Q: How does a nanobody grip a surface where acidic loops lie beside aromatic and aliphatic side chains on strands? That is the problem posed by this site on a carboxypeptidase regulatory-like domain-containing protein from Flavobacteriales.

Target: MSQNSCEPQYISNSRVYAEGNISSVERADIAVKLFADDILISETVTNRDGNFALGGPGTSGEKTLYFNRKIISFNTSNKDCSLSYDSLSIILPAKNTSYKFPQIVLEQ

Starting nanobody: QVQLVESGGGLVRTGGSLRLSCAASGSLSTLNSVKWYRQAPGLQREWIATITSSGRTSYASSVEGRFTGSRENEETVYLYLNNLEPEDTAVYYCEVFSPEDLESYWGQGTQVTVSS

This is the structural model for those sequences.
Amino acid sequence: MSQNSCEPQYISNSRVYAEGNISSVERADIAVKLFADDILISETVTNRDGNFALGGPGTSGEKTLYFNRKIISFNTSNKDCSLSYDSLSIILPAKNTSYKFPQIVLEQ
Amino acid sequence: QVQLVESGGGLVRTGGSLRLSCAASGSLSTLNSVKWYRQAPGLQREWIATITSSGRTSYASSVEGRFTGSRENEETVYLYLNNLEPEDTAVYYCEVFSPEDLESYWGQGTQVTVSS
């Protein structure tokens, strides 16, 4: 019987931070969620100009940035970011802890 | 109404293969992460596979090397069951997590029966 009081250790010194701009016509009040696997770590909404910033303590698991709308395109200097299979999320590779997306275009 | 439909179960002989599918319908129009479970008669439900939103897979040791999960499209995930044994006889279920709802949804299950 595994120990009930122990969660898996998340003891990597990982933190995750993401920021960006939604450049679509509808850009304000867009929900943005940051997950580690199926665990919500952080959530925000874009401001009037389409900007968002969020982050939190690192946990184990694949990090994804979810936008309840299909992502048409994004740019970033962070290598190896990619779209999830349904195009609703950006997959954040673990080699970085900070991600910037100066332009994200969502399906209207 | 979120609906998941598992299908592809059936009767197969030891050493045989089946392909199960998990398909979204209703208000759950796409699949994000998908987990497969099975429940044999008299036993607890057992996790056997995960297919993440990026398409990565992981498996329980009891099925690793024999079962393979893959995505067909944004609405359907497959689980290929190879080299089946009588111990694989069970009802197989898929579970889908919705990032929008922050909830998991389950299908009704599909029966797999492996004969000697």
């Amino acid at each position: 019987m595994s120990q009930n009081s122990c969660e898996p250790q998340y003891i990597s010194n990982s933190r995750v931070y993401a920021e960006g701009n939604i450049s679509s016509v509808e850009r304000a009040d867009i929900a943005v969620k940051l997950f580690a696997d199926d665990i919500l770590i952080s959530e925000t909404v874009t401001n009037r100009d389409g900007n968002f910033a969020l982050g939190g303590p690192g946990t184990s698991g694949e990090k994804t940035l979810y936008f309840n709308r299909k992502i048409i395109s994004f740019n970033t200097s962070n290598k190896d970011c990619s779209l999830s299979y349904d195009s609703l999320s950006i997959i954040l590779p673990a080699k970085n802890t900070s991600y910037k997306f100066p332009q994200i275009v969502l399906e209207q | 109404q979120v609906q998941l439909v598992e299908s592809g179960g059936g009767l197969v002989r030891t050493g045989g293969s089946l392909r199960l599918s998990c398909a979204a319908s209703g208000s759950l129009s796409t699949l994000n992460s998908v987990k497969w479970y099975r429940q044999a008669p008299g036993l607890q439900r057992e996790w056997i596979a995960t297919i993440t939103s990026s398409g990565r897979t992981s498996y329980a040791s009891s099925v690793e090397g024999r079962f393979t999960g893959s995505r067909e499209n944004e609405e359907t995930v497959y689980l290929y069951l190879n080299n089946l044994e009588p111990e694989d006889t069970a009802v197989y279920y898929c579970e889908v997590f919705s990032p929008e709802d922050l909830e998991s949804y389950w299908g009704q299950g599909t029966q797999v029966t492996v004969s000697s």

A: It has to accommodate both charged and nonpolar groups. The structures are modelled, and all effects on binding are estimates that no experiment has checked. Each design is compared with the parent sequence, the best so far. Numbering is sequential, without an antibody scheme.

Q: What does the binder's Ser53 to Asp do, in CDR2?

A: Ser53 makes a backbone-to-backbone hydrogen bond with target Tyr85. Predicted binding is greatly reduced, and no reliable pose emerges. Added negative charge probably suits this acidic site poorly.

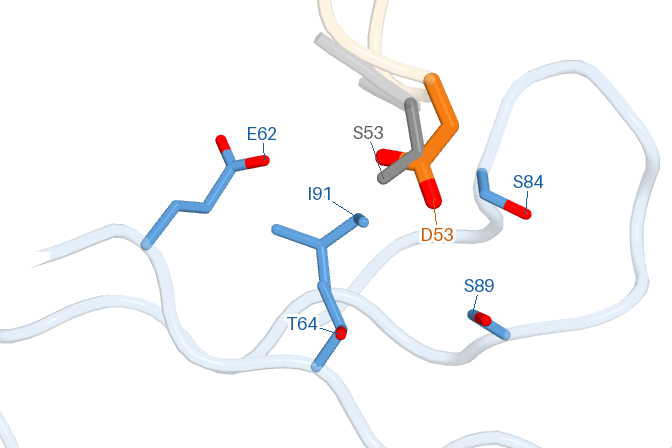
Ser53 to Asp, overlaid on the parent pose, with the old side chain gray, the new one orange, and target residues including Glu62 and Ser84 blue. Only one of the repeated predictions is pictured each time, with dashes for its possible hydrogen bonds; the text goes by what most predictions agree on, which may be fewer bonds.

Q: And Ser54 to Asn together with Arg56 to His?

A: Ser54 hydrogen-bonds to target Glu62 and rests against target Ile91, while Arg56 forms a salt bridge with that glutamate. The pair is computed to be unfavorable. Asn54 stays against Ile91 but bonds to target Ser82 instead, and His56 offers Glu62 only a hydrogen bond. A looser hold on the glutamate may be responsible, though neither replacement is isolated.

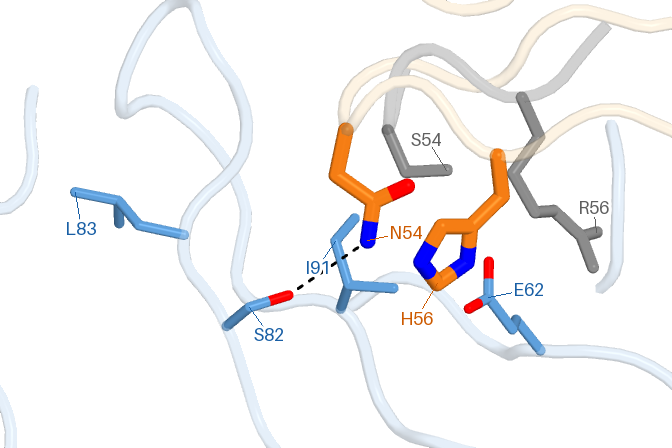
Ser54 to Asn and Arg56 to His, with target Glu62, Ser82 and Ile91.

Q: What about Phe97 to Ile, in CDR3?

A: Phe97 lies against target Phe35 and Asp38. The modelled interface deteriorates. Ile97 only grazes Asp38, and binder Ser53 loses its bond to target Tyr85. The branched side chain seems to lack the ring's reach.

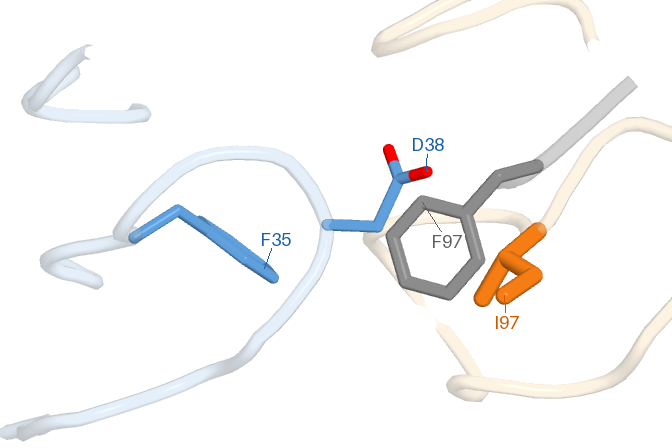
Phe97 to Ile, with target Phe35 and Asp38.

Q: And Phe97 to Leu?

A: This replaces the same ring, and predicted binding is reduced. Leu97 reaches target Asp38 but, like isoleucine, misses target Phe35, suggesting that contact between the rings matters.

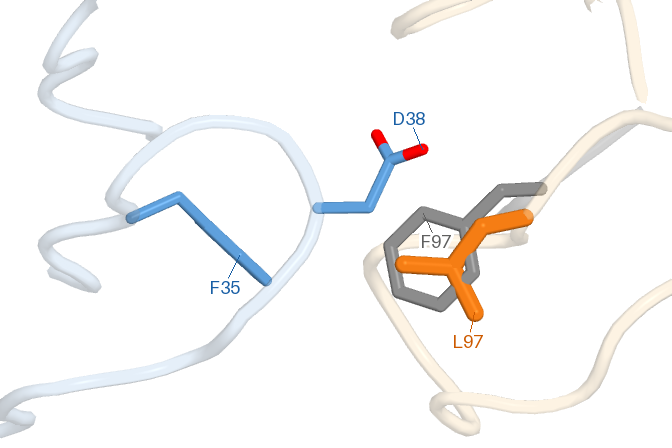
Phe97 to Leu, with target Phe35 and Asp38.

Q: How does Arg56 to Tyr fare?

A: Arg56 supplies the salt bridge to target Glu62. The replacement is computed to be strongly unfavorable, leaving the binder without a dependable placement. A neutral ring presumably cannot stand in for the charge pair.

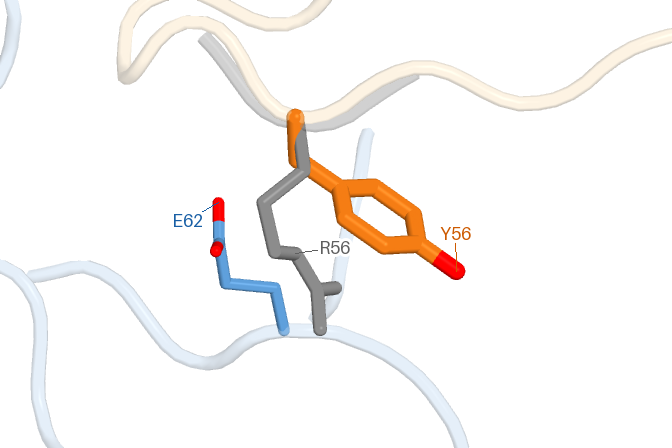
Arg56 to Tyr, overlaid on the parent pose, with target Glu62.

Q: In CDR1, what does Ser33 to Thr do?

A: Ser33 just brushes target Asp38. Predicted binding is essentially unchanged, so the parent sequence stays. Thr33 sits against Asp38 and hydrogen-bonds to it, perhaps gaining little over the bonds both could make with water.

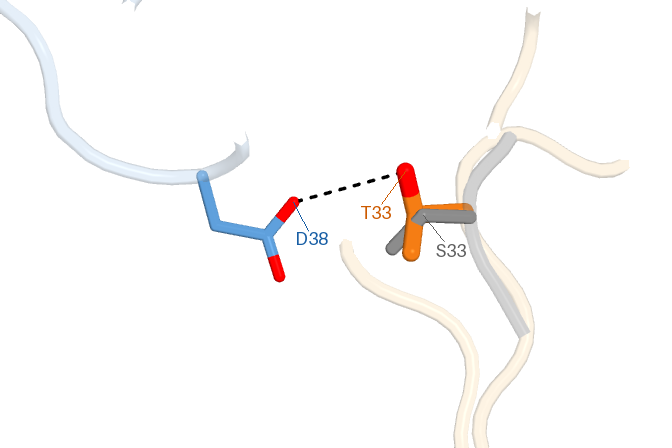
Ser33 to Thr, with target Asp38.

Q: And Ser33 to Val?

A: From the same marginal contact, the modelled interface improves, and this design becomes the parent sequence. Val33 fits against target Asp37 and Asp38, while binder Thr52 gains a hydrogen bond to target Glu62 and Ser54 adds a backbone one. Valine is close to threonine in shape, so its nonpolar surface may be what seats the loops better.

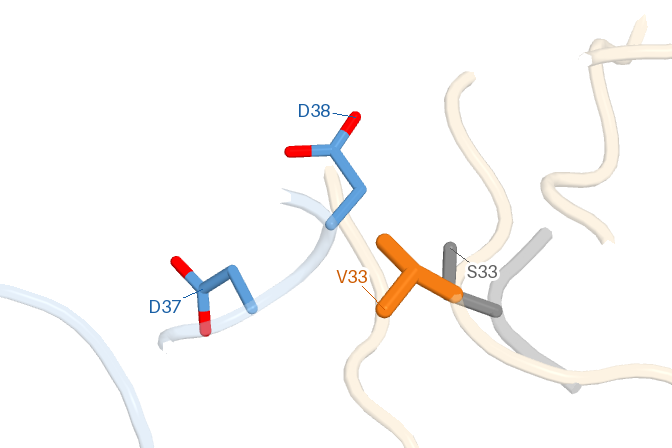
Ser33 to Val, with target Asp37 and Asp38.

Q: What about its neighbor, Asn32 to Phe?

A: Asn32 has no lasting contact with the target. Predicted binding is about the same, and the replacement is not kept. Phe32 meets target Phe35, apparently too little to matter alone.

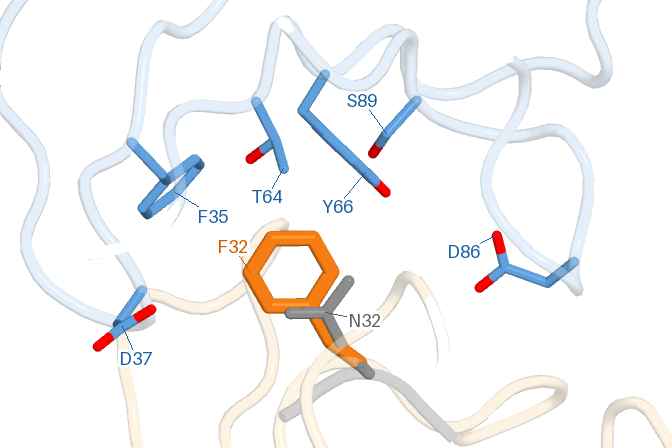
Asn32 to Phe, with target residues including Phe35 and Tyr66.

Q: What happens with Leu102 to Arg, in CDR3?

A: Leu102 covers target Phe35 and Leu40. The modelled interface deteriorates sharply, with no trustworthy pose. Placing a charge on this hydrophobic patch is probably costly.

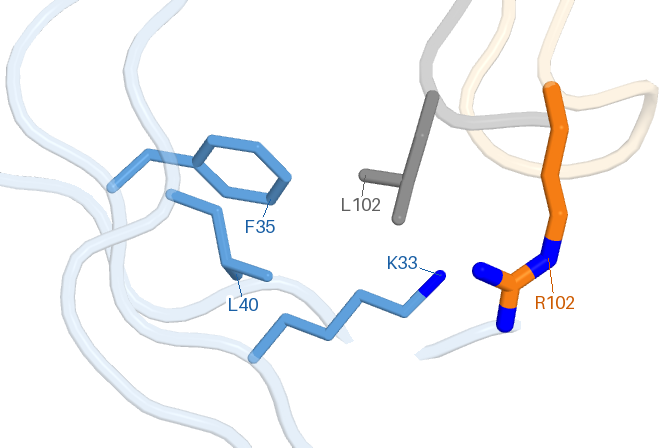
Leu102 to Arg, overlaid on the parent pose, with target Lys33, Phe35 and Leu40.

Q: And Thr52 to Ala with Ser54 to His?

A: Both old residues hydrogen-bond to target Glu62, and Ser54 also touches target Ile91. Predicted binding is greatly reduced, and the binder's placement becomes uncertain. The missing hydroxyls, histidine's bulk or both could be the cause.

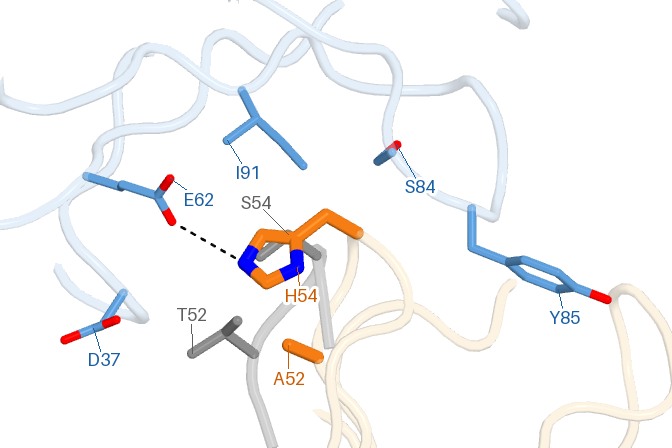
Thr52 to Ala and Ser54 to His, with target residues including Glu62 and Ile91.

Q: What about Asn32 to Phe with Thr52 to His?

A: Asn32 has no steady partner, and Thr52 bonds to target Glu62. The pair is computed to be favorable, and both enter the parent sequence. Phe32 lies against target Phe35 and Tyr66, and His52 hydrogen-bonds to target Asp37. Binder Glu72 and Asn73 gain backbone bonds to target Tyr85, while binder Glu100 loses its own to target Lys33. Since Phe32 alone makes no difference, the gain likely comes from His52 or the combination.

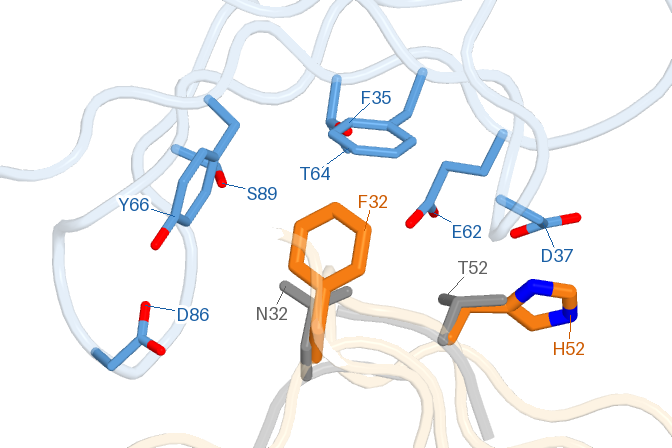
Asn32 to Phe and Thr52 to His, with target residues including Phe35, Asp37 and Tyr66.

Q: How does Leu102 to Arg behave in this parent sequence?

A: Leu102 still covers target Phe35 and Leu40. Predicted binding is reduced, though less severely than before. Arg102 keeps Leu40 and forms a salt bridge with target Glu43, which apparently does not repay the loss of contact with Phe35.

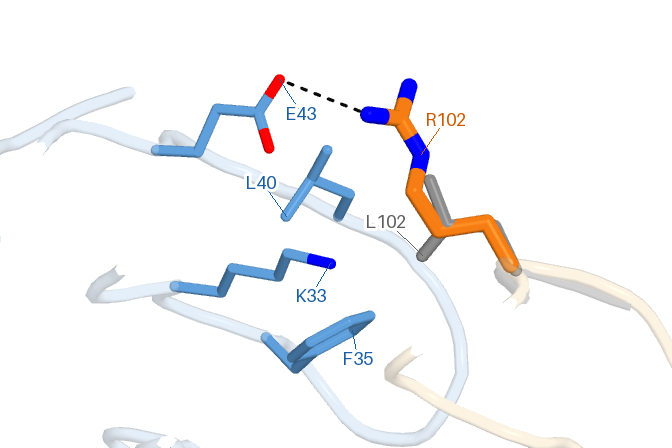
Leu102 to Arg, with target Phe35, Leu40 and Glu43.

Q: And Thr30 to Ile, in CDR1?

A: Thr30 hydrogen-bonds to target Asp86 and touches target Leu88. Predicted binding is improved, and the replacement is carried forward. Ile30 has no persistent contact, but binder Leu31 now settles against target Tyr85 and Asp86. Meanwhile, the backbone bonds from binder Glu72 and Asn73 disappear, and target Asp38 loses binder Val33 and gains a like-charged neighbor, binder Glu95. These mixed changes do not clearly explain the result.

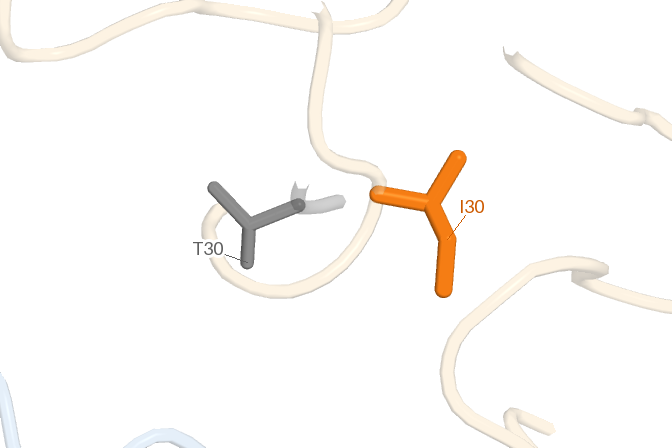
Thr30 to Ile, with the old binder overlaid on the new pose and no target residue near enough to draw.

Q: What does Pro99 to Trp do, in CDR3?

A: Pro99 nestles against target Phe35 and Tyr66 and makes a backbone hydrogen bond to target Lys33. The replacement is computed to be highly unfavorable. Trp99 keeps Tyr66 and reaches target Leu88 but loses Phe35 and Lys33, while binder Leu102 leaves target Leu40. The large ring probably disturbs a loop that proline holds in shape.

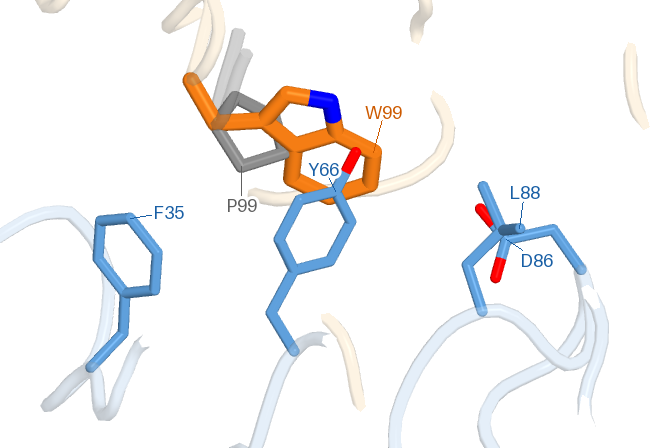
Pro99 to Trp, with target Phe35, Tyr66 and Leu88.

Q: What about Ser54 to Leu?

A: Ser54 has backbone and side-chain bonds to target Glu62 and touches target Ile91. The modelled interface deteriorates greatly. Leu54 retains only Ile91, and new contacts elsewhere, including a bond from binder Ser53 to Glu62, seem unable to replace those of Ser54.

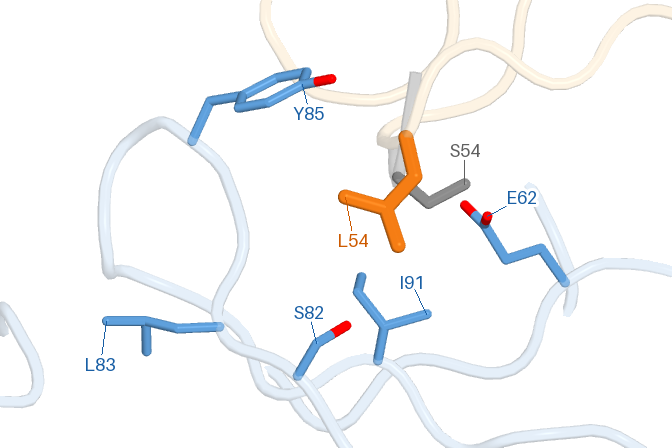
Ser54 to Leu, with target residues including Glu62 and Ile91.

Q: And Ser54 to Asp?

A: The same serine contacts are at stake, and predicted binding is sharply reduced. Asp54 sits close to target Glu62, the pose shifts, and binder Leu31 loses target Tyr85 and Asp86. Repulsion between the carboxylates is the likely reason.

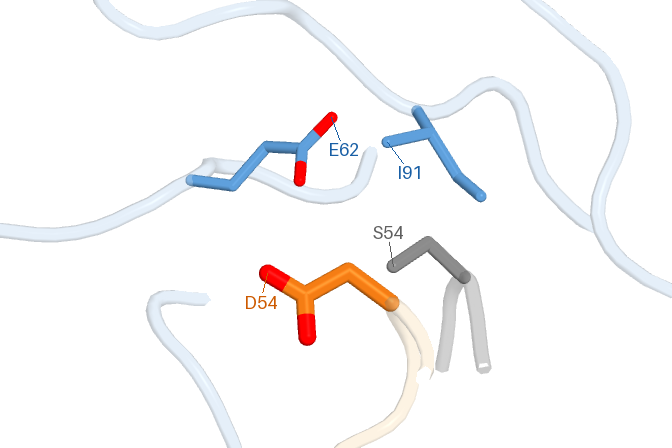
Ser54 to Asp, with target Glu62 and Ile91.

Q: Which design is best overall?

A: The one combining Thr30 to Ile, Asn32 to Phe, Ser33 to Val and Thr52 to His. Its predicted binding is greatly improved over the start, and its interface is modelled with confidence.

Its sequence: QVQLVESGGGLVRTGGSLRLSCAASGSLSILFVVKWYRQAPGLQREWIATIHSSGRTSYASSVEGRFTGSRENEETVYLYLNNLEPEDTAVYYCEVFSPEDLESYWGQGTQVTVSS

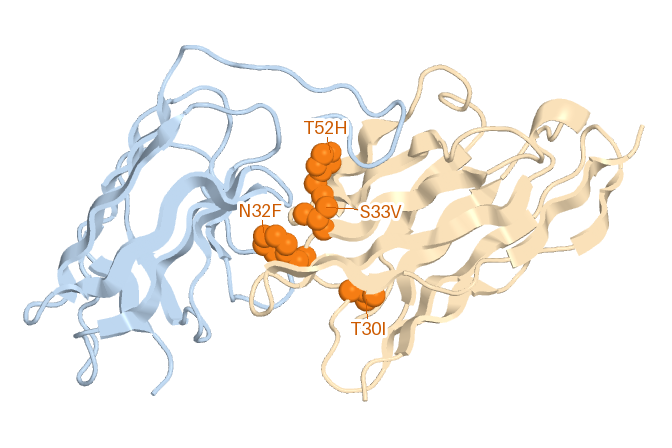
The whole final complex, with the target pale blue, the binder pale orange, and side chains that differ from the start as orange spheres.

Q: What does this target want from a binder?

A: The predictions favor nonpolar cover for target Phe35 and its neighbors Leu40 and Tyr66. The binder supplies it through aromatic Phe97, compact Pro99 and aliphatic Leu102, joined by Phe32.

For the acidic loops, they favor positive charges and hydrogen-bond donors: the binder's small Ser54 and charged Arg56 at target Glu62, and its His52, in combination with Phe32, at target Asp37. Binder Lys35 pairs with target Asp38, though no replacement tests it. In CDR1, valine is preferred at position 33, and isoleucine at 30 seems to help indirectly.

The predictions argue against acids at binder positions 53 and 54, giving up the serine and arginine bonds to target Glu62, and placing arginine at 102, tryptophan at 99 or an aliphatic side chain at 97.